The target is a NucA/NucB deoxyribonuclease from Bacteroidales, a member of a family of DNA-cleaving enzymes. The site considered here spans helices, neighbouring loops and a short stretch of strand.

Target sequence: MKEVDADTHKVEVTISKSDYPETGQHIEDAIVSGKPDIVTIARDKAKQNRANSLRGIKTRPKLDRDEWPMAMFKEGGTNADIRHISASDNRGAGSAIGNALIDYPNGTKVKVIIKNR

The starting design is a 93-residue minibinder: MKKYEYELDEYELEELKSFFKEALKQPPAKIKDLVIAFLMNMDEEETVAFGNALKELRRELGLEENEKAKEVLKQFKKVYKRMFGKEIELEEE

The two are predicted to dock like this:
Amino acid sequence: MKEVDADTHKVEVTISKSDYPETGQHIEDAIVSGKPDIVTIARDKAKQNRANSLRGIKTRPKLDRDEWPMAMFKEGGTNADIRHISASDNRGAGSAIGNALIDYPNGTKVKVIIKNR
Amino acid sequence: MKKYEYELDEYELEELKSFFKEALKQPPAKIKDLVIAFLMNMDEEETVAFGNALKELRRELGLEENEKAKEVLKQFKKVYKRMFGKEIELEEE
């Protein structure tokens, strides 16, 4: 995570596919398919977003239902891309993203960058 | 039967149990990371409901004096404060 002085966003978060291959690939694929890579923190919408995105999608042993954009972002919810990925990968990536963003308030604009190595 | 006053649905309760079970297996250094991963996608009201359910789950399992279970609740409260800027208010027993 780093703070930046850009018109479009304040914070950049980089996810390495070498560290989190399944989460990194999911986010990259979702962005390529048209989902945003600049997202806005909106924790007050998280429950509704998760309910909308995961409706009818069953849990599976050892897998998490990964969402891009994540439920904590305004852009999440009904239009989020959903993929079952290993729970270990998803929770590791979630911890990294969470640590980067936990102190930032609602309304913070975040750019997510996926790197291959 | 779980109390409807916490407003967790069956999937949310199952997620809490899965999270807690995993957290109890981890070394203390990883407990904070698991708590962050669990809470980062929650709103404030939802987080309070999960916190109350966590206290009840600890009691039901007889784990209130368990050091890892104490650390999980401690980190839960700390992460809430970082996310929402205030001390979490949980129901008393």

All structures and binding outcomes here come from computation, and none has been measured. Each step makes a mutation in the reference, the best binder so far, and is compared with it.

Step 1 makes R82→W in the binder's fifth helix, and the design is predicted to bind worse. Arginine lies against target I102 and forms a salt bridge with target D103. Tryptophan cannot pair with that charge, a plausible cost, although the mutant has no reliably modelled pose to inspect. R82 stays.

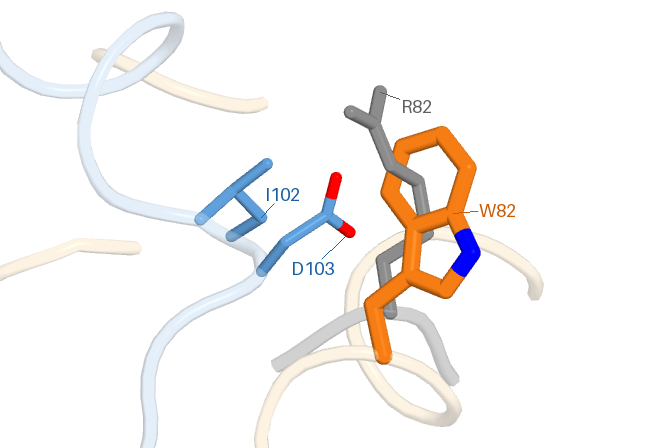
R82→W is shown with the old side chain in gray, the new one in orange, and target I102 and D103 in blue. These views use one predicted model apiece and draw its polar contacts as dashes; only those that persist from model to model count as bonds in the text.

Step 2 tries R82→Y, and predicted binding is again reduced. This mutant's placement is also uncertain. Both aromatic replacements remove the positive charge, which suggests that a ring beside target I102 is a poor exchange for the salt bridge.

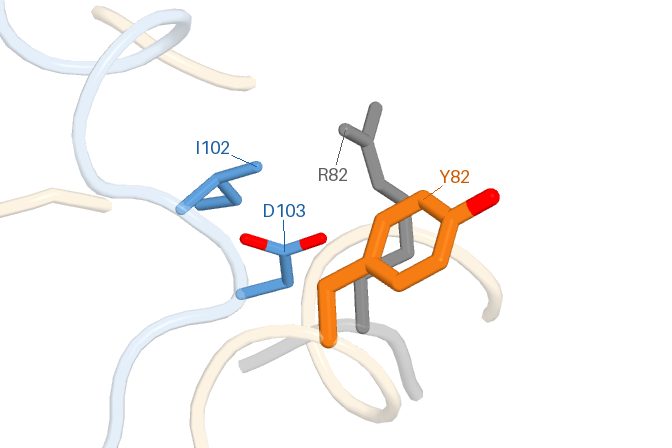
R82→Y is shown beside target I102 and D103.

In step 3, M40→Q in the third helix reduces predicted binding. Methionine rests on target M70, G94 and G98, where the glycines leave the helix surface open to close packing. Glutamine is similar in size but has a polar amide that is probably costly to bury there. Its contacts cannot be assigned with confidence, and the mutation is dropped.

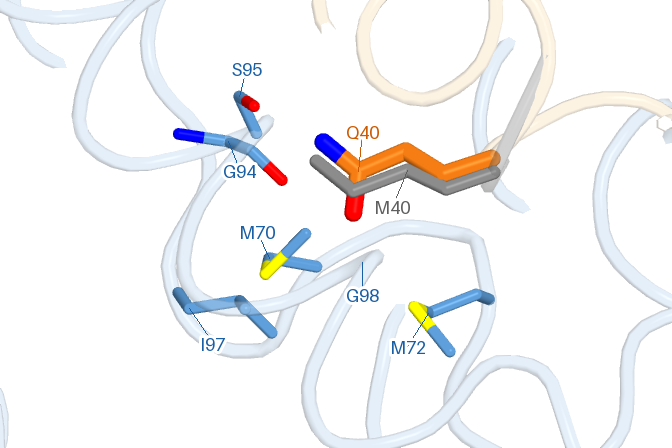
M40→Q is shown among target M70, M72, G94 and G98.

Step 4 makes I36→K, a turn earlier on that helix, and the design is predicted to bind far worse. Isoleucine covers target G98 and I102. No dependable pose emerges for the mutant, but placing a charge on this nonpolar surface is a likely penalty. The starting design remains the reference.

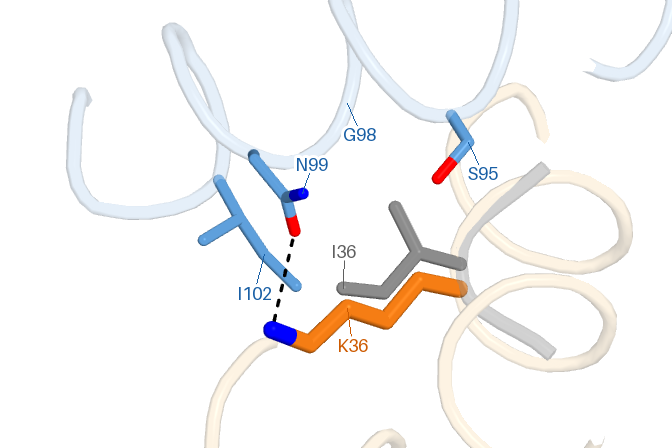
I36→K is shown with target S95, G98, N99 and I102.

Step 5 introduces E22→F in the second helix, and predicted binding is improved. Glutamate only grazes target R91, despite their opposite charges, whereas phenylalanine packs against it. Arginine's long chain and flat guanidinium group both suit an aromatic ring, which may explain the gain. Binder N41 also acquires a hydrogen bond to the backbone of target A71. This design becomes the reference.

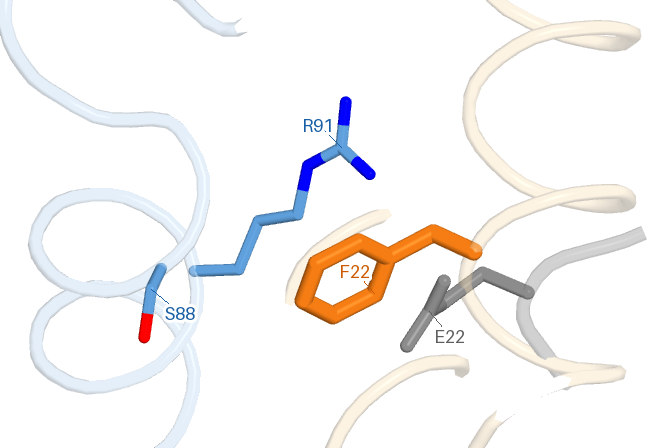
E22→F is shown near target S88 and R91.

With F19→Y on the same helix, step 6 is predicted to bind better. Phenylalanine scarcely reaches target R91, but tyrosine settles against it. Binder Y11 gains contact with target K58 and T59, and binder S18 gains a backbone hydrogen bond with target R91. Meanwhile, binder A37 loses contact with that arginine, and the new bond to target A71 disappears. The benefit may therefore come partly from a shift in how the helix sits. Y19 is carried forward with F22.

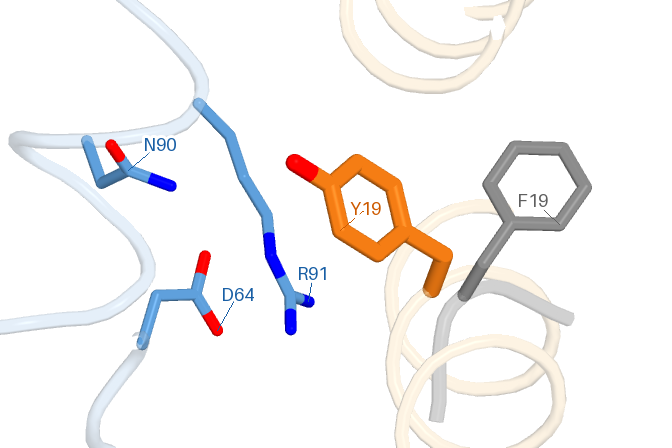
F19→Y is shown with target D64, N90 and R91.

Step 7 makes D33→E in the third helix, reducing predicted binding. Aspartate hydrogen-bonds to target N99, while the mutant instead has a backbone hydrogen bond with target S95. Binder E14 also gains contact with target T59. Since the charge is conserved, the extra length probably spoils the fit to target N99. D33 is retained.

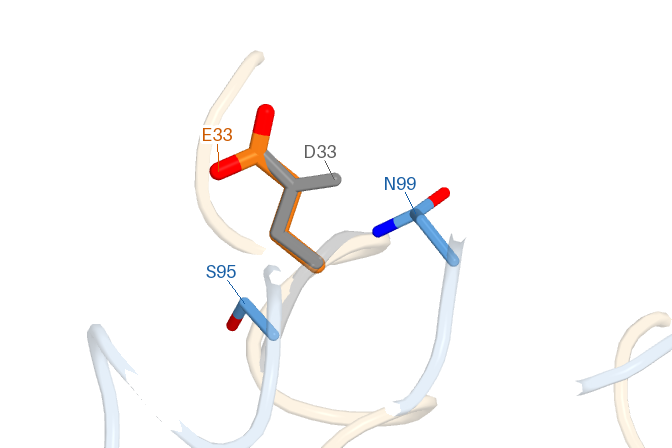
D33→E is shown beside target S95 and N99.

In step 8, Y11→N in the second helix leaves predicted binding essentially unchanged. Both residues lie against target K58 and T59. Asparagine adds a hydrogen bond to the latter's backbone, while binder L34 loses contact with target R91. These changes may offset each other, and the reference keeps Y11.

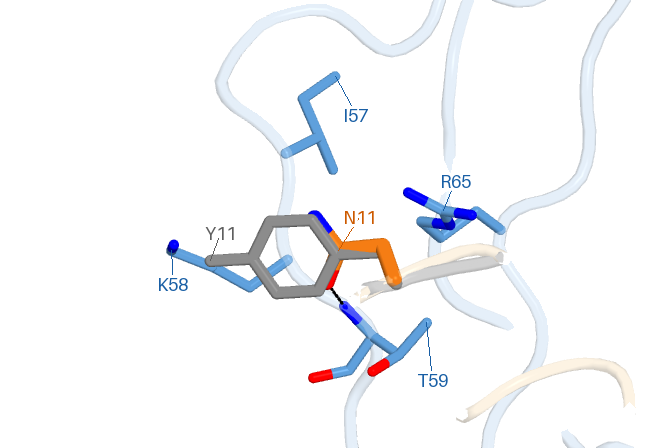
Y11→N is shown with target I57, K58, T59 and R65.

Step 9 tries Y19→W, and predicted binding is greatly reduced. Tryptophan still contacts target R91, but binder L34 no longer does, and binder E12 loses its salt bridge with target R50. The larger ring seems to disturb the surrounding interface. Tyrosine, favored over both a smaller and a larger aromatic residue, stays.

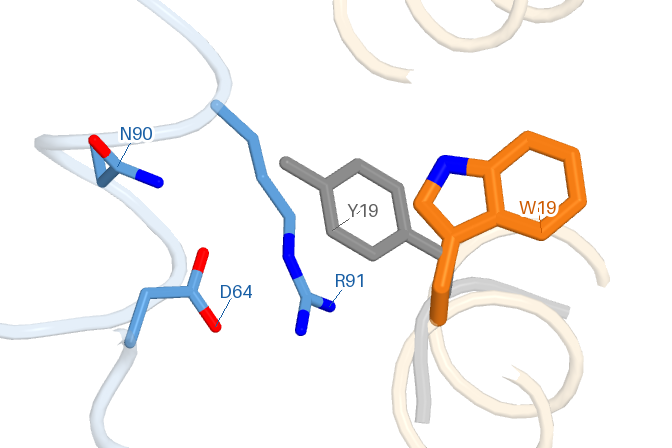
Y19→W is shown with target D64, N90 and R91.

Step 10 makes S18→A in the second helix, and the design is predicted to bind worse. Serine engages target R91 through side-chain and backbone hydrogen bonding, whereas alanine hardly meets it. The missing hydroxyl is the simplest explanation, and S18 is kept.

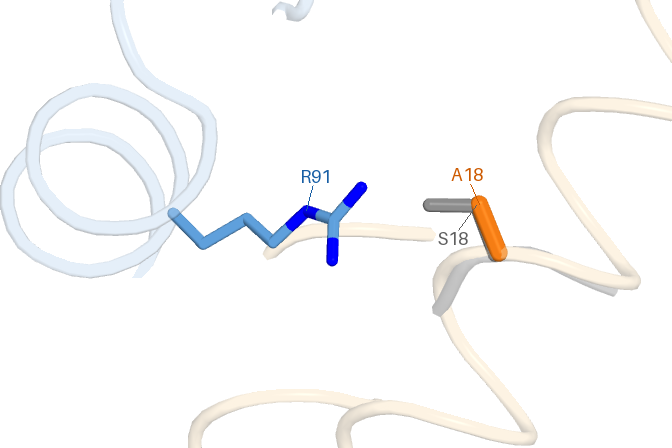
S18→A is shown beside target R91.

In step 11, N41→V in the loop after the third helix sharply reduces predicted binding. Asparagine fits against target M70 and A71 and hydrogen-bonds to the backbone of target M72. Valine keeps a backbone hydrogen bond with target R50 and touches target M72, but has no amide to bond with it. Binder E12 switches its salt bridge from target R50 to K47, and binder M40 gains a backbone hydrogen bond with target R43. Binder Y11 and E15 lose their links to target T59 and R65, respectively. Such widespread changes suggest that N41, which stays, helps position the whole binder.

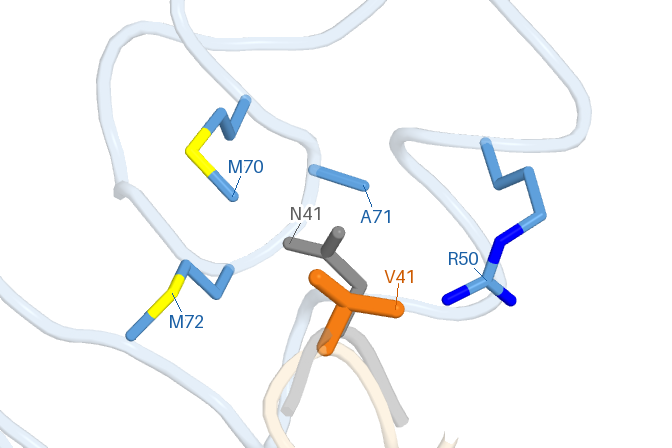
N41→V is shown among target R50, M70, A71 and M72.

Step 12 repeats I36→K, now with F22 and Y19 present, and the design is again predicted to bind far worse. Lysine touches target I102 and hydrogen-bonds to target N99, but gives up isoleucine's contact with target G98. Binder E12, L34 and A37 also lose their links to target R50, R91 and S95, respectively. A new hydrogen bond apparently cannot replace a close nonpolar fit, and I36 remains.

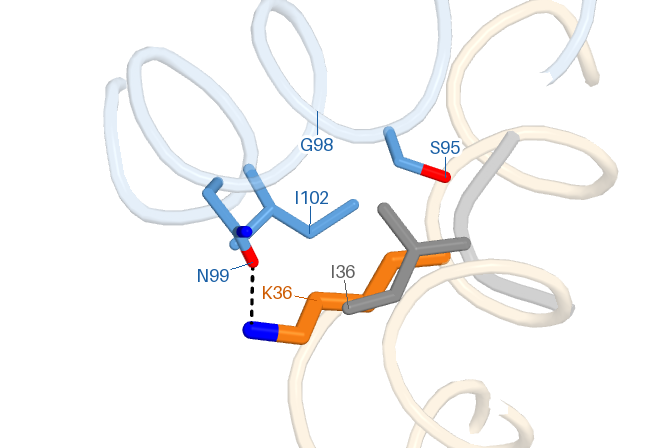
I36→K is shown against target S95, G98, N99 and I102.

Step 13 makes Y11→R, and predicted binding is reduced. Tyrosine's packing against target K58 and T59 gives way to a positive charge close to target R65. Binder E15 loses its salt bridge with that residue, and binder L34 loses contact with target R91. Because asparagine is tolerated here, repulsion is a likelier cause than loss of the ring. The mutation is discarded.

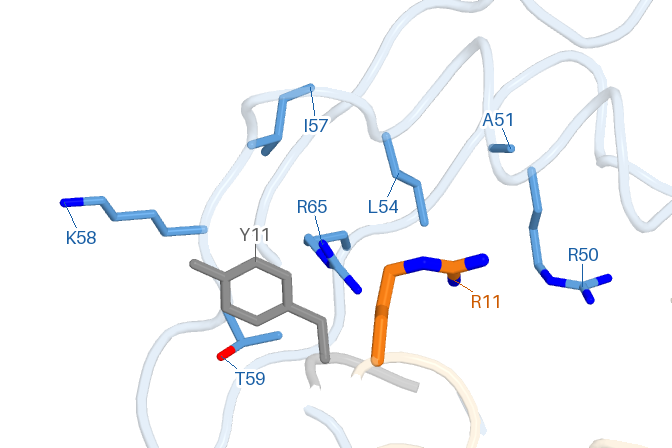
Y11→R is shown near target K58, T59 and R65.

With S18→I, step 14 is predicted to bind far worse. Like alanine, isoleucine loses serine's hydrogen bonding and only brushes target R91. Binder Y11 also parts from target T59, and binder F22 from target S88, although binder D33 and N41 gain backbone hydrogen bonds with target S95 and A71. The branched side chain may add a steric cost to the loss of the hydroxyl. Serine stays.

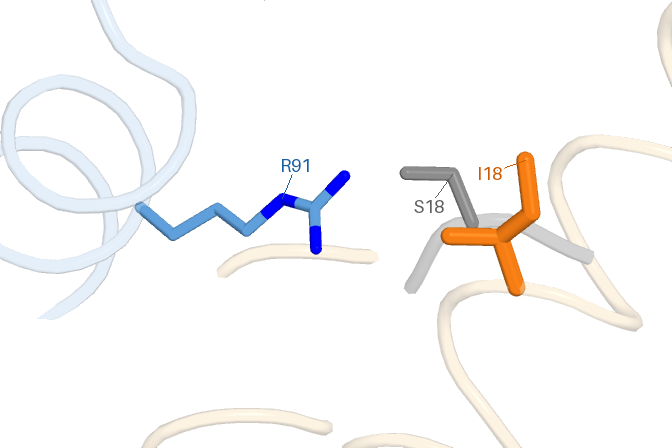
S18→I is shown beside target R91.

Step 15 makes L73→M in the fifth helix, and predicted binding is about the same. Neither residue has a lasting contact with the target. Binder I36 gains contact with target N99 to no evident benefit, and the reference keeps L73.

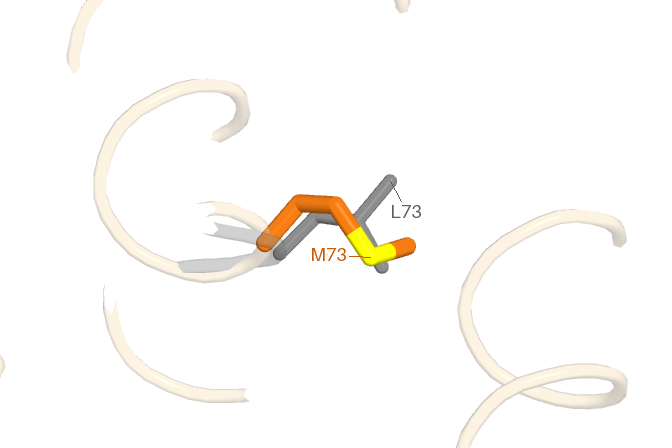
L73→M is shown with no target residue near enough to draw.

In step 16, M40→D greatly reduces predicted binding. In the current reference, methionine spans target M70, M72, G94, I97 and G98. Aspartate keeps only M72 among these and forms a salt bridge with target R43, while binder E15 loses its bridge to target R65. As with glutamine, a polar group seems ill suited to this patch, even with a charged partner nearby. The mutation is dropped.

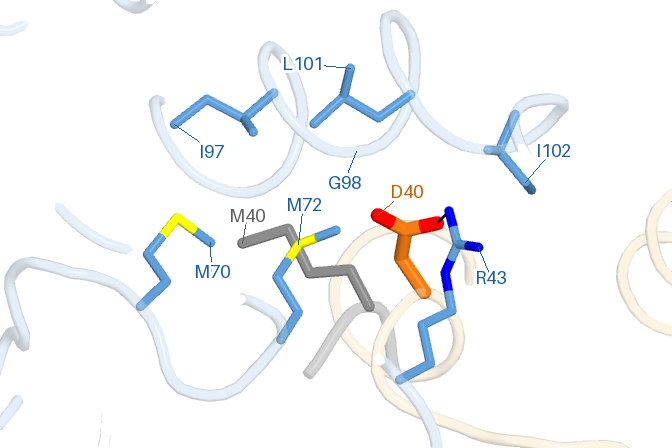
M40→D is shown among target R43, M70, M72, I97 and G98.

Step 17 makes M40→I, and predicted binding is improved. Isoleucine keeps contact with target M72 and G98, gives up target M70, G94 and I97, and reaches target I102. Binder N41 regains its hydrogen bond to the backbone of target A71. Isoleucine preserves nonpolar character and is less flexible than methionine, so it may cost less to hold in place. This design becomes the reference.

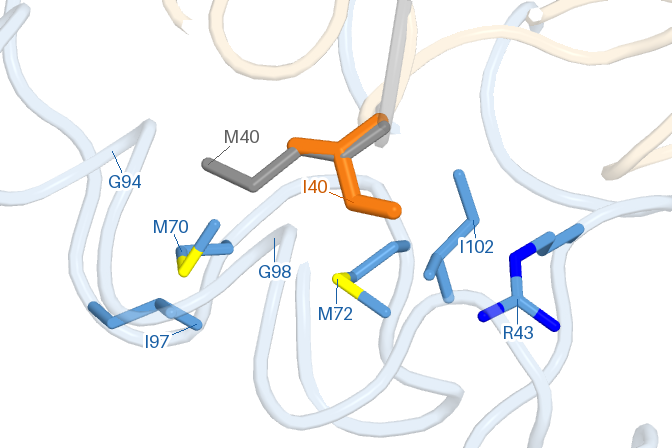
M40→I is shown among target M70, M72, G94, G98 and I102.

The best design overall combines E22→F, F19→Y and M40→I. It is predicted to bind far better than the starting design, and its interface is modelled with confidence.

Final sequence: MKKYEYELDEYELEELKSYFKFALKQPPAKIKDLVIAFLINMDEEETVAFGNALKELRRELGLEENEKAKEVLKQFKKVYKRMFGKEIELEEE

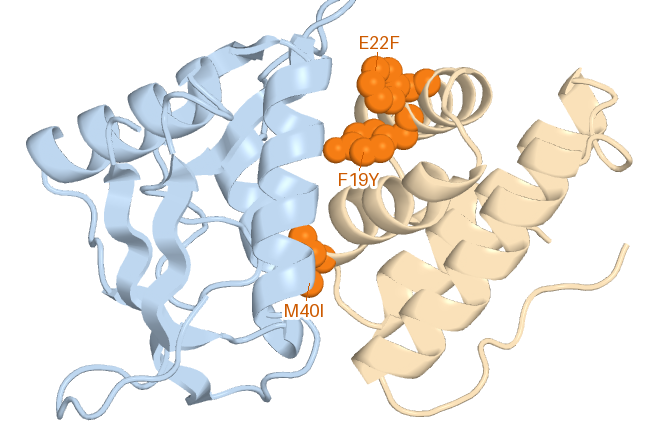
The final complex is shown with the target in pale blue, the binder in pale orange, and the mutated side chains Y19, F22 and I40 as orange spheres.

For this target, the predictions favor nonpolar side chains over its M72, G98 and I102, with isoleucine the best residue tried at binder positions 36 and 40. Around target R91, they favor phenylalanine at binder position 22, tyrosine at 19 and a small, hydrogen-bonding serine at 18. They also favor keeping well-matched polar partners: binder N41 for the backbone of target A71 and M72, binder D33 for target N99, and binder R82 for target D103. Binder position 11 accepts either tyrosine or asparagine.

The binder changes that the predictions disfavor are polar or charged residues at 40, lysine at 36, tryptophan at 19, nonpolar residues at 18 or 41, a longer acid at 33, aromatic residues at 82, and a positive charge at 11 beside target R65.